Student: The target is a chemotaxis protein, with this sequence: MNAQRRNLIKAVLADLADLRGRVETIQSEEQDAFDNMPESLQATERGQANEAASEALDEALSAFDEIGSSLNEAMA

The starting binder is an antibody Fv: VH: EVKLVESGGGLVKPGGSLKLSCAASGFTFRHYYMSWVRQSPEKRLEWVAEVYRFGKSKYYPDTVTGRFTISRDNAKNILYLEMSSLRSEDTAMYYCTRVLKRPNAGGTFGYWGQGTLVTVSA VL: DILLTQSPASLSASVGETVTITCRASENVLNFLAWYQQKQGKSPQLLVYNADNLFEGVPSRFSGSGSDTQFSLKINTLQPEDFGTYYCQHGFFLPVTFGGGTKLEIK

Predicted starting complex, target first:
């Protein structure tokens, strides 16, 4: 790994970190939407869909972190 | 207002097992990633486990992979750390931490409990 | 793993002085660096995140700066309550690691 390629990976990691932050914001909005529902609506298909979406977003965030970890290893 | 209280530490022989608990209150537990951070007798800090909001994604450093398992009970607001095959180098104060909502990568630990001491000694 | 090297390892200063503690990362961590204060017998407490953002409740005499591989924590007008040990920590991507600490003694 040379200095130029390390700098290119650094730029990719910066973009990855920005995209991850945008996904995390979406998940926070999903969690807030669920919490603001009346308890009776939380148990419905609509409420359960919010929780399923939030869980899927956690899986996406996990994937971002795994990509970031691998790119860090490549720069070592 | 944010409160994290660890328990379950103690003295254990090498090769033994121990389960730590952390009772959380004062915040919506299921909204936060949670981590365990330990501090050795030499005062070195080491992150040792992290779990995401739904308890599915879990991460560990190489020093504890295969021996430690983090888990959480979002209904009871409890974080756990199961430790097995314990070694003398696992002797430390173990802190429960709430991860600051991640600013793009990795973790920053915004709130810490008082810690629970684990001593691994023959 | 990314290694964080703090300097100095220990420091003595008088109340009212300004001190600077440094943290060097073995790899580029962008601005994903945090600072913690640990007083004797207490758990660590977050001071600064993302290099230069003060955590809630932290006095404005604390400031962080730097990026990439070189970071500093500055404490203006030291107060008696500022003695203790200071740690840097990168939060770039897992695994996160901590520096070895800087012990600050007030005289």
């Amino acid at each position: 790994m040379n200095a130029q390629r390390r700098n290119l990976i650094k730029a990719v990691l910066a973009d990855l970190a920005d995209l991850r932050g945008r996904v995390e914001t979406i998940q926070s909005e999903e969690q807030d939407a669920f919490d603001n529902m009346p308890e009776s609506l939380q148990a419905t298909e609509r409420g359960q869909a919010n929780e399923a979406a939030s869980e899927a977003l956690d899986e996406a965030l996990s994937a971002f972190d795994e990509i970031g970890s691998s790119l860090n290893e490549a720069m070592a | 207002e944010v409160k994290l209280v660890e328990s379950g530490g103690g003295l254990v022989k090498p090769g033994g097992s121990l389960k730590l608990s952390c009772a959380a209150s004062g915040f919506t537990f299921r909204h936060y990633y949670m981590s365990w951070v330990r501090q050795s007798p030499e005062k070195r800090l080491e992150w040792v486990a992290e779990v995401y909001r739904f308890g599915k994604s879990k991460y560990y450093p190489d020093t504890v992979t295969g021996r430690f398992t983090i888990s959480r009970d979002n209904a009871k607001n409890i974080l756990y750390l199961e430790m097995s095959s314990l070694r003398s180098e696992d002797t430390a104060m173990y802190y429960c931490t709430r991860v600051l909502k991640r600013p793009n990568a990795g973790g920053t630990f915004g709130y810490w409990g008082q810690g629970t001491l684990v001593t691994v000694s023959a | 793993d990314i290694l964080l090297t703090q300097s100095p390892a220990s420091l003595s200063a008088s109340v009212g002085e300004t001190v600077t503690i440094t943290c060097r990362a073995s790899e580029n961590v962008l601005n994903f660096l945090a600072w913690y204060q640990q007083k004797q017998g207490k758990s660590p407490q977050l001071l600064v995140y993302n290099a230069d953002n003060l955590f809630e409740g932290v006095p404005s005499r604390f400031s962080g700066s730097g990026s990439d591989t070189q970071f500093s924590l500055k404490i203006n007008t030291l107060q008696p309550e500022d003695f203790g040990t200071y740690y840097c920590q990168h939060g770039f991507f897992l695994p996160v690691t901590f520096g070895g600490g800087t012990k600050l003694e007030i005289k």

How does it sit on the target?

Tutor: Every structure and effect on binding here is a computed guess, presumably reasonable but not measured. Numbering runs sequentially along each chain; H: and L: mark the heavy and light chains, and target residues have no prefix.

The Fv lies against helices. CDR-H2 covers an acidic stretch from Glu55 to Glu66, using H:Tyr52, H:Arg53, H:Phe54, H:Lys56, H:Ser57 and H:Tyr59. In CDR-H1, H:Arg30 and H:His31 meet Asp35, while H:Tyr33 hydrogen-bonds to Arg20. The light chain rests on Lys10 and a nonpolar patch of Leu13, Ala14, Leu16 and Ala17.

Student: Does H:p.Asn104Asp + L:p.Phe93Ser improve or worsen binding?

Tutor: Neither; it is predicted to be neutral, so the start remains the running best. In CDR-L3, serine trades the ring's packing against Leu13, Leu16 and Gly68 for a hydrogen bond to Asn72. In CDR-H3, H:Asp104 only grazes Arg20 and Gly21, while H:Pro103 settles against Gly21. Gains and losses may cancel.

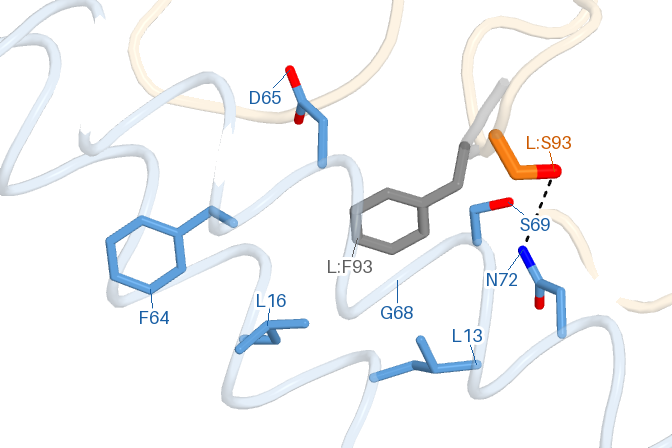
L:p.Phe93Ser is shown near Leu13, Leu16 and Asn72, with the old side chain gray, the new one orange and target residues blue. Only one of the repeated predictions is pictured each time, with dashes for its possible hydrogen bonds; the text follows the consensus of the predictions, so the two can differ.

Student: True or false: H:p.His31Asn + H:p.Tyr52Ser makes a weaker binder.

Tutor: True, it is predicted to be far weaker. H:Asn31 keeps the hydrogen bond to Asp35 but no longer leans on Gln31. H:Ser52 gives up tyrosine's packing against Asp58 and Ser62 and its hydrogen bond to Asp65. Nearby hydrogen bonds go too, and either substitution could contribute.

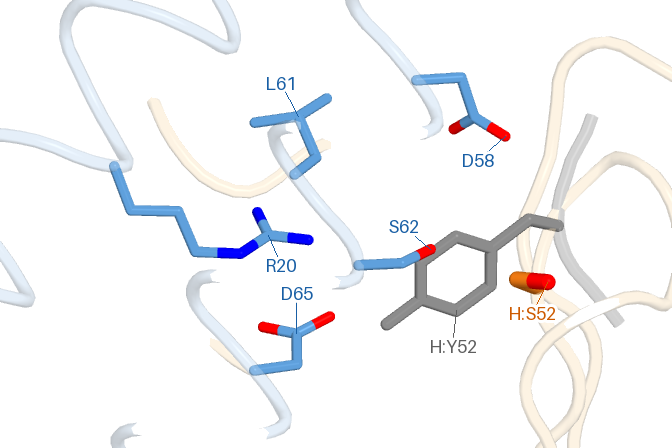
H:p.Tyr52Ser is shown with Asp58, Ser62 and Asp65.

Student: Would H:p.Tyr52Pro + H:p.Lys56Arg disrupt binding?

Tutor: Yes, predicted binding is severely disrupted. The mutant cannot be placed reliably, so its contacts are unknown. Proline removes the aromatic ring and restricts the backbone, which might distort CDR-H2.

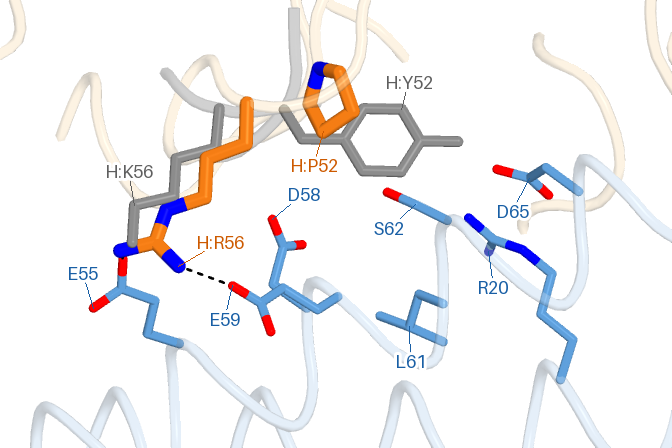
H:p.Tyr52Pro + H:p.Lys56Arg is shown with Glu55, Asp58 and Asp65.

Student: Is H:p.Tyr52Gly + H:p.Asn104Ser predicted to improve on the running best?

Tutor: No, it is a large step backward. Glycine keeps none of the tyrosine's contacts, H:Tyr33 loses its bond to Arg20, and H:Tyr59 lets go of Glu66. H:Ser104 brushes Arg20 just as asparagine does, so suspicion falls on the glycine.

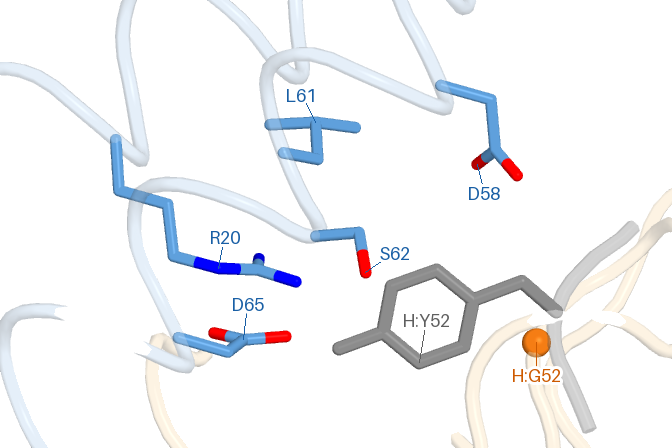
H:p.Tyr52Gly is shown with Arg20, Asp58, Ser62 and Asp65.

Student: In what direction, if any, would H:p.Phe54Arg + H:p.Asn104Arg move binding?

Tutor: Sharply downward in the prediction, with no dependable pose to explain why. The phenylalanine that lies against Ser54, Glu55 and Asp58 is gone, and H:Arg104 could put positive charge beside Arg20. Either might hurt.

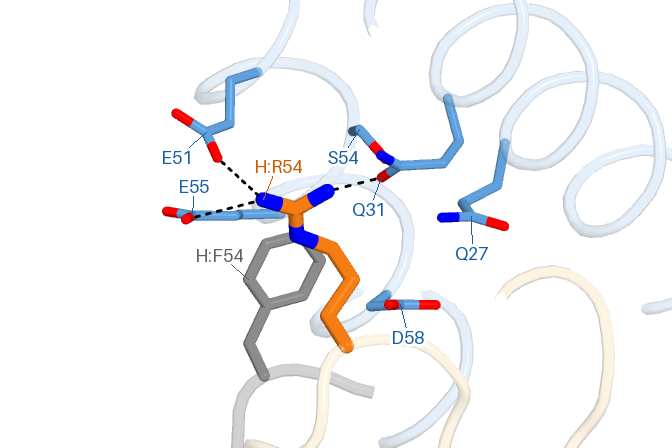
H:p.Phe54Arg is shown with Ser54, Glu55 and Asp58.

Student: Is H:p.Tyr52Asp expected to increase affinity?

Tutor: No; a large decrease is expected, this time from replacing the tyrosine alone. The pose is uncertain, but a short carboxylate would plausibly lose the ring's packing and be repelled by Asp58 and Asp65.

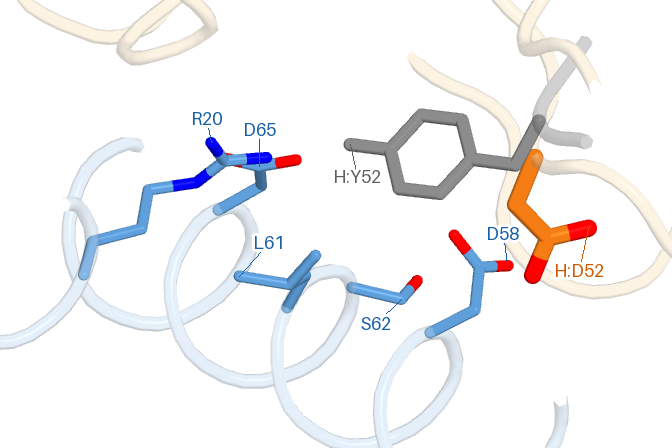
H:p.Tyr52Asp is shown with Asp58, Ser62 and Asp65.

Student: Can you tell me whether H:p.Lys56Arg alone improves or worsens binding?

Tutor: Neither; it looks neutral in the prediction and is not kept. Lysine lies against Glu55 and forms a salt bridge with it, while arginine bridges to Glu55 and Glu59 without that packing. Either cation seems to serve, which points to proline as the problem in the earlier pair.

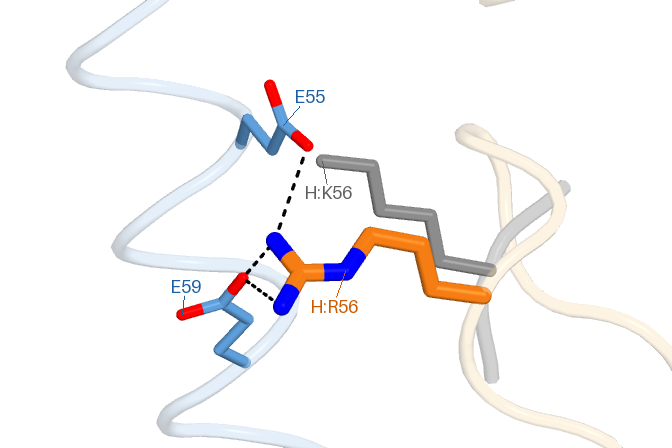
H:p.Lys56Arg is shown with Glu55 and Glu59.

Student: True or false: H:p.Arg53Pro + L:p.Phe92Ile weakens binding.

Tutor: True, modelled binding is weaker. H:Arg53 forms salt bridges with Glu24 and Asp58, hydrogen-bonds to Gln27, and also holds Asp58 through its backbone. Proline, with neither charge nor a backbone NH, hardly reaches the target. In CDR-L3, isoleucine loses phenylalanine's contact with Leu13, so the cost may be shared.

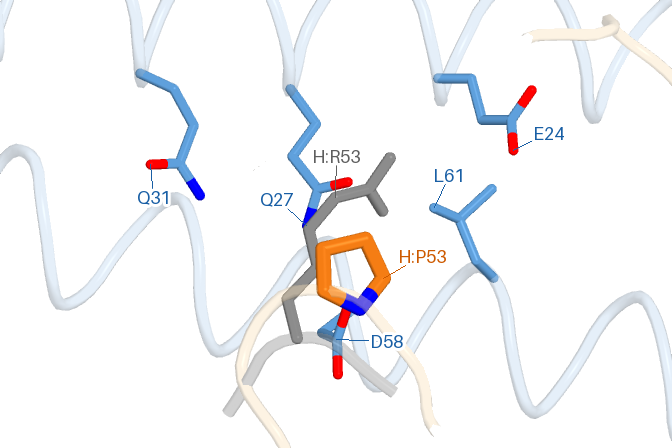
H:p.Arg53Pro is shown with Glu24, Gln27 and Asp58.

Student: Would H:p.Phe54Ile disrupt binding?

Tutor: Yes, predicted binding suffers. Isoleucine still rests on Glu55 but misses Ser54 and Asp58. A flat ring probably covers this helix surface better than a branched side chain, so being hydrophobic seems insufficient.

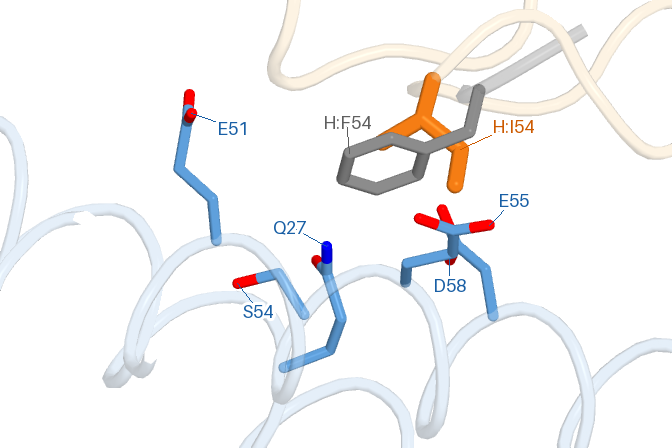
H:p.Phe54Ile is shown with Ser54, Glu55 and Asp58.

Student: Is H:p.Tyr52Glu + L:p.Phe93Asn predicted to be an improvement on the running best?

Tutor: No, a long step backward, and no trustworthy pose emerges. Both aromatic rings are removed, and glutamate, like aspartate, would bring negative charge to an acidic surface.

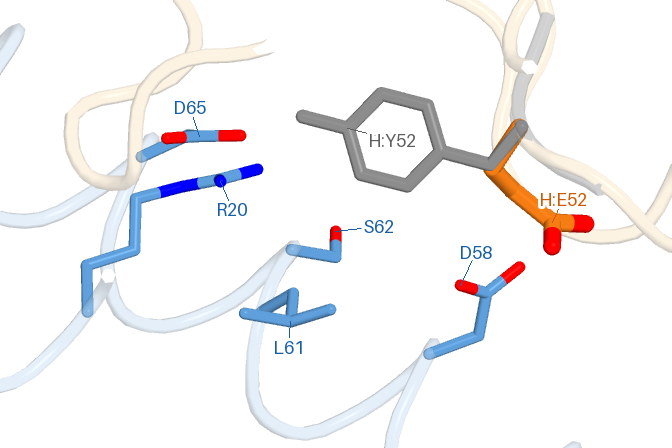
H:p.Tyr52Glu, laid onto the earlier design's pose, is shown with Asp58, Ser62 and Asp65.

Student: Which way, if any, would H:p.Tyr32Phe + H:p.Asn104Ser move binding?

Tutor: Upward, by prediction, and this mutant becomes the running best. Neither ring at H:32, in CDR-H1, touches the target steadily. H:Ser104 and H:Arg102 now make backbone hydrogen bonds to Arg20, which H:Tyr33 releases, and H:Ala105 meets Asp65. Serine may let CDR-H3 sit closer, although an indirect effect of H:Phe32 is also possible.

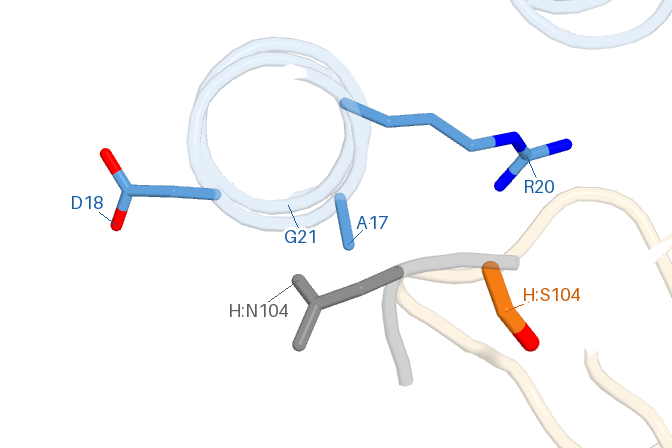
H:p.Asn104Ser is shown with Ala17, Arg20 and Gly21.

Student: Is H:p.Arg102Glu expected to increase the affinity of that design?

Tutor: No; a decrease is expected. Reversing the charge removes a cation from beside Arg20, which sounds helpful, but glutamate makes no lasting contact. The backbone bond to Arg20 disappears, H:Ala105 leaves Asp65, and L:Phe93 shifts from Asn72 to Asp65. How the loop sits may matter more here than its charge.

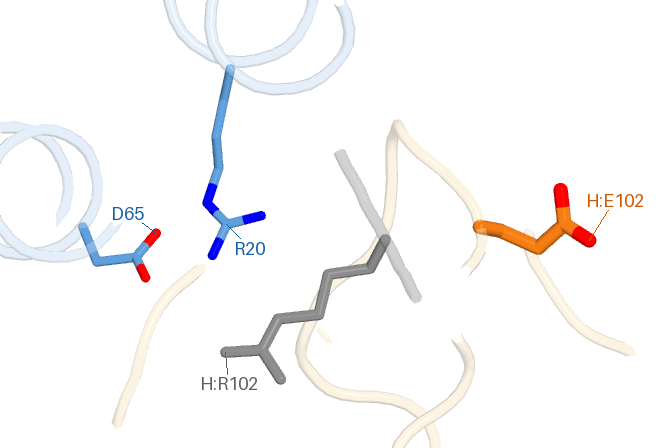
H:p.Arg102Glu is shown with Arg20 and Asp65.

Student: Does H:p.Tyr52Asn improve or worsen binding?

Tutor: It greatly worsens predicted binding. Asparagine hydrogen-bonds to Ser62 but loses Asp58 and Asp65, and Asp58 also slips from H:Tyr33 and the H:Arg53 backbone. Since asparagine is neutral, repulsion cannot be the whole story at this position; the ring probably supports its neighbours too.

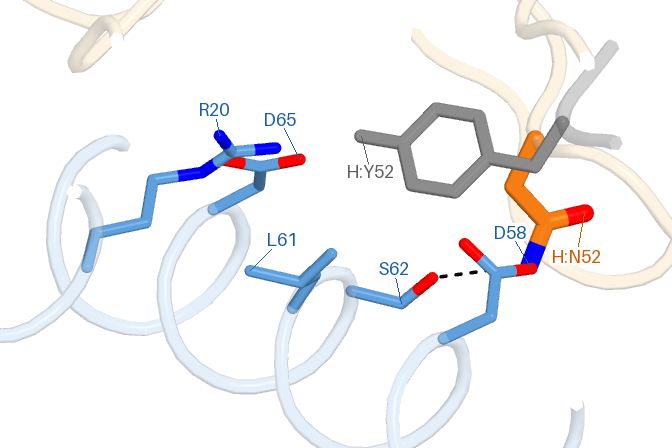
H:p.Tyr52Asn is shown with Asp58, Ser62 and Asp65.

Student: True or false: H:p.Arg102Thr + L:p.Phe93Gly makes a weaker binder.

Tutor: True, it is computed to be weaker. Threonine only skims Arg20, without the backbone bond, and glycine loses the ring's contact with Asn72. In CDR-L1, L:Leu30 and L:Phe32 come off Ala14 and Ala17. H:Pro103 does reach Ala17, but H:Lys101 brings its positive charge near Arg20. The substitutions' effects cannot be separated.

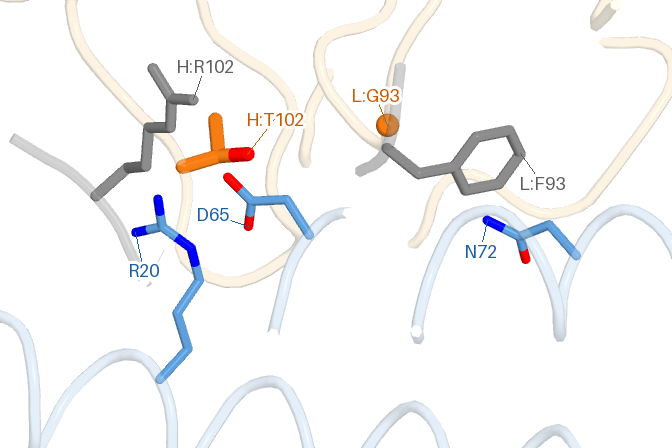
H:p.Arg102Thr + L:p.Phe93Gly is shown with Arg20, Asp65 and Asn72.

Student: Would L:p.Pro95Ser disrupt binding?

Tutor: No, it enhances predicted binding and joins the running best. This CDR-L3 proline has no stable contact, and serine merely grazes Asn72. Around it, however, L:Phe92 gains a backbone hydrogen bond to Asn72 and L:Phe93 reaches Leu16, so removing proline may free the loop to fit better. CDR-H3 shifts too: H:Ala105 moves from Asp65 to Ala17, and H:Arg102 leaves Arg20.

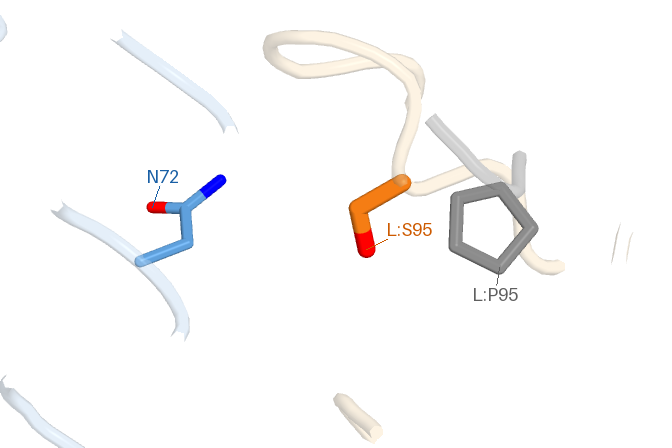
L:p.Pro95Ser is shown with Asn72.

Student: Is H:p.Arg102Glu + L:p.Asn28Glu predicted to improve on the running best?

Tutor: Yes, it is an improvement, and both are carried forward. In CDR-L1, glutamate turns simple contact with Lys10 into a salt bridge. H:Ser104 now nestles against Arg20 and hydrogen-bonds to it, though H:Ala105 leaves Ala17. H:Glu102 again holds nothing, but the arginine it replaces now only brushes Glu24, so there may be less to lose than before. The salt bridge is a plausible source of the gain, but no mutant isolates it.

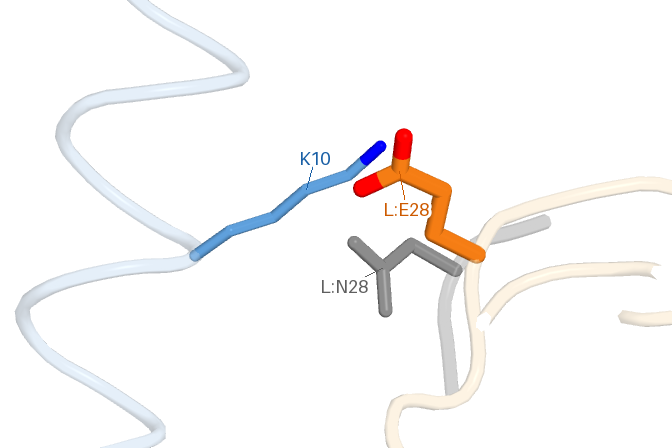
L:p.Asn28Glu is shown with Lys10.

Student: In what direction, if any, would H:p.Arg53Pro + H:p.Lys101Pro move binding?

Tutor: Downward, the prediction says. H:Pro53 again forfeits the network with Glu24, Gln27 and Asp58. In CDR-H3, H:Lys101 has only glancing contacts with Glu24, Ser28 and Gln31, and proline keeps the first. H:Tyr33 also loses Asp58, and H:Ser104 its bond to Arg20. Losing the arginine seems the likelier cause.

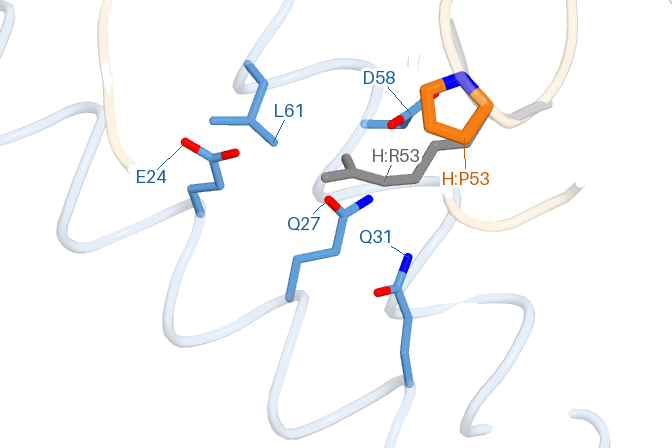
H:p.Arg53Pro is shown with Glu24, Gln27 and Asp58.

Student: Is H:p.Tyr52Phe + H:p.Arg53Tyr expected to increase affinity?

Tutor: No; a decrease is expected. H:Phe52 lies against Asp58, Leu61, Ser62 and Asp65 but lacks the hydroxyl that bonds to Asp65. H:Tyr53 keeps arginine's packing and backbone bond, and hydrogen-bonds to Glu24, yet cannot form salt bridges. H:Tyr33 loses Asp58 as well. New hydrogen bonds from H:Ser104 and the H:Phe54 backbone apparently do not compensate.

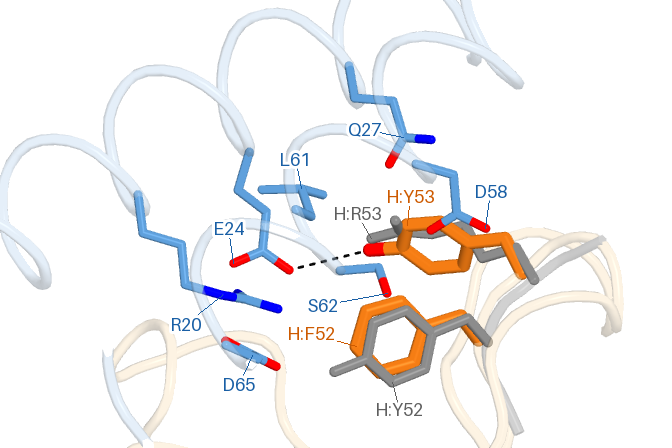
H:p.Tyr52Phe + H:p.Arg53Tyr is shown with Glu24, Gln27, Asp58 and Asp65.

Student: Which design comes out best overall?

Tutor: The one carrying H:p.Tyr32Phe + H:p.Arg102Glu + H:p.Asn104Ser + L:p.Asn28Glu + L:p.Pro95Ser. It is predicted to bind far better than the start, with a confidently modelled interface. Its sequence is: VH: EVKLVESGGGLVKPGGSLKLSCAASGFTFRHFYMSWVRQSPEKRLEWVAEVYRFGKSKYYPDTVTGRFTISRDNAKNILYLEMSSLRSEDTAMYYCTRVLKEPSAGGTFGYWGQGTLVTVSA VL: DILLTQSPASLSASVGETVTITCRASEEVLNFLAWYQQKQGKSPQLLVYNADNLFEGVPSRFSGSGSDTQFSLKINTLQPEDFGTYYCQHGFFLSVTFGGGTKLEIK

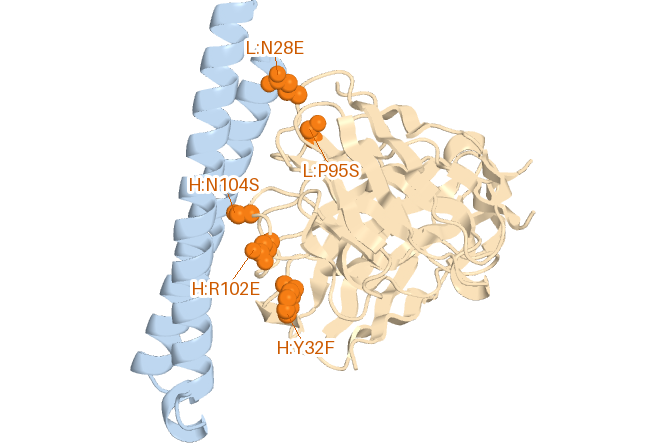
The whole final complex is shown with the target pale blue, the binder pale orange and side chains that differ from the start as orange spheres.

Student: What does this target want from a binder?

Tutor: The predictions favor aromatic and positive side chains from CDR-H2 against the acidic surface: tyrosine at H:52 to cover Asp58 and Ser62 and bond to Asp65, arginine at H:53 to bridge Glu24 and Asp58, phenylalanine at H:54, and lysine or arginine at H:56 for Glu55.

Around that core, they favor serine at H:104 beside Arg20 and glutamate at L:28 facing Lys10, though each gain comes with a partner substitution. They prefer serine to proline at L:95, with L:Phe92 and L:Phe93 covering the patch around Leu13, while the choice at H:102 appears to depend on its surroundings. They argue against small or acidic residues at H:52, against isoleucine at H:54 and, from paired substitutions only, against giving up the arginine at H:53.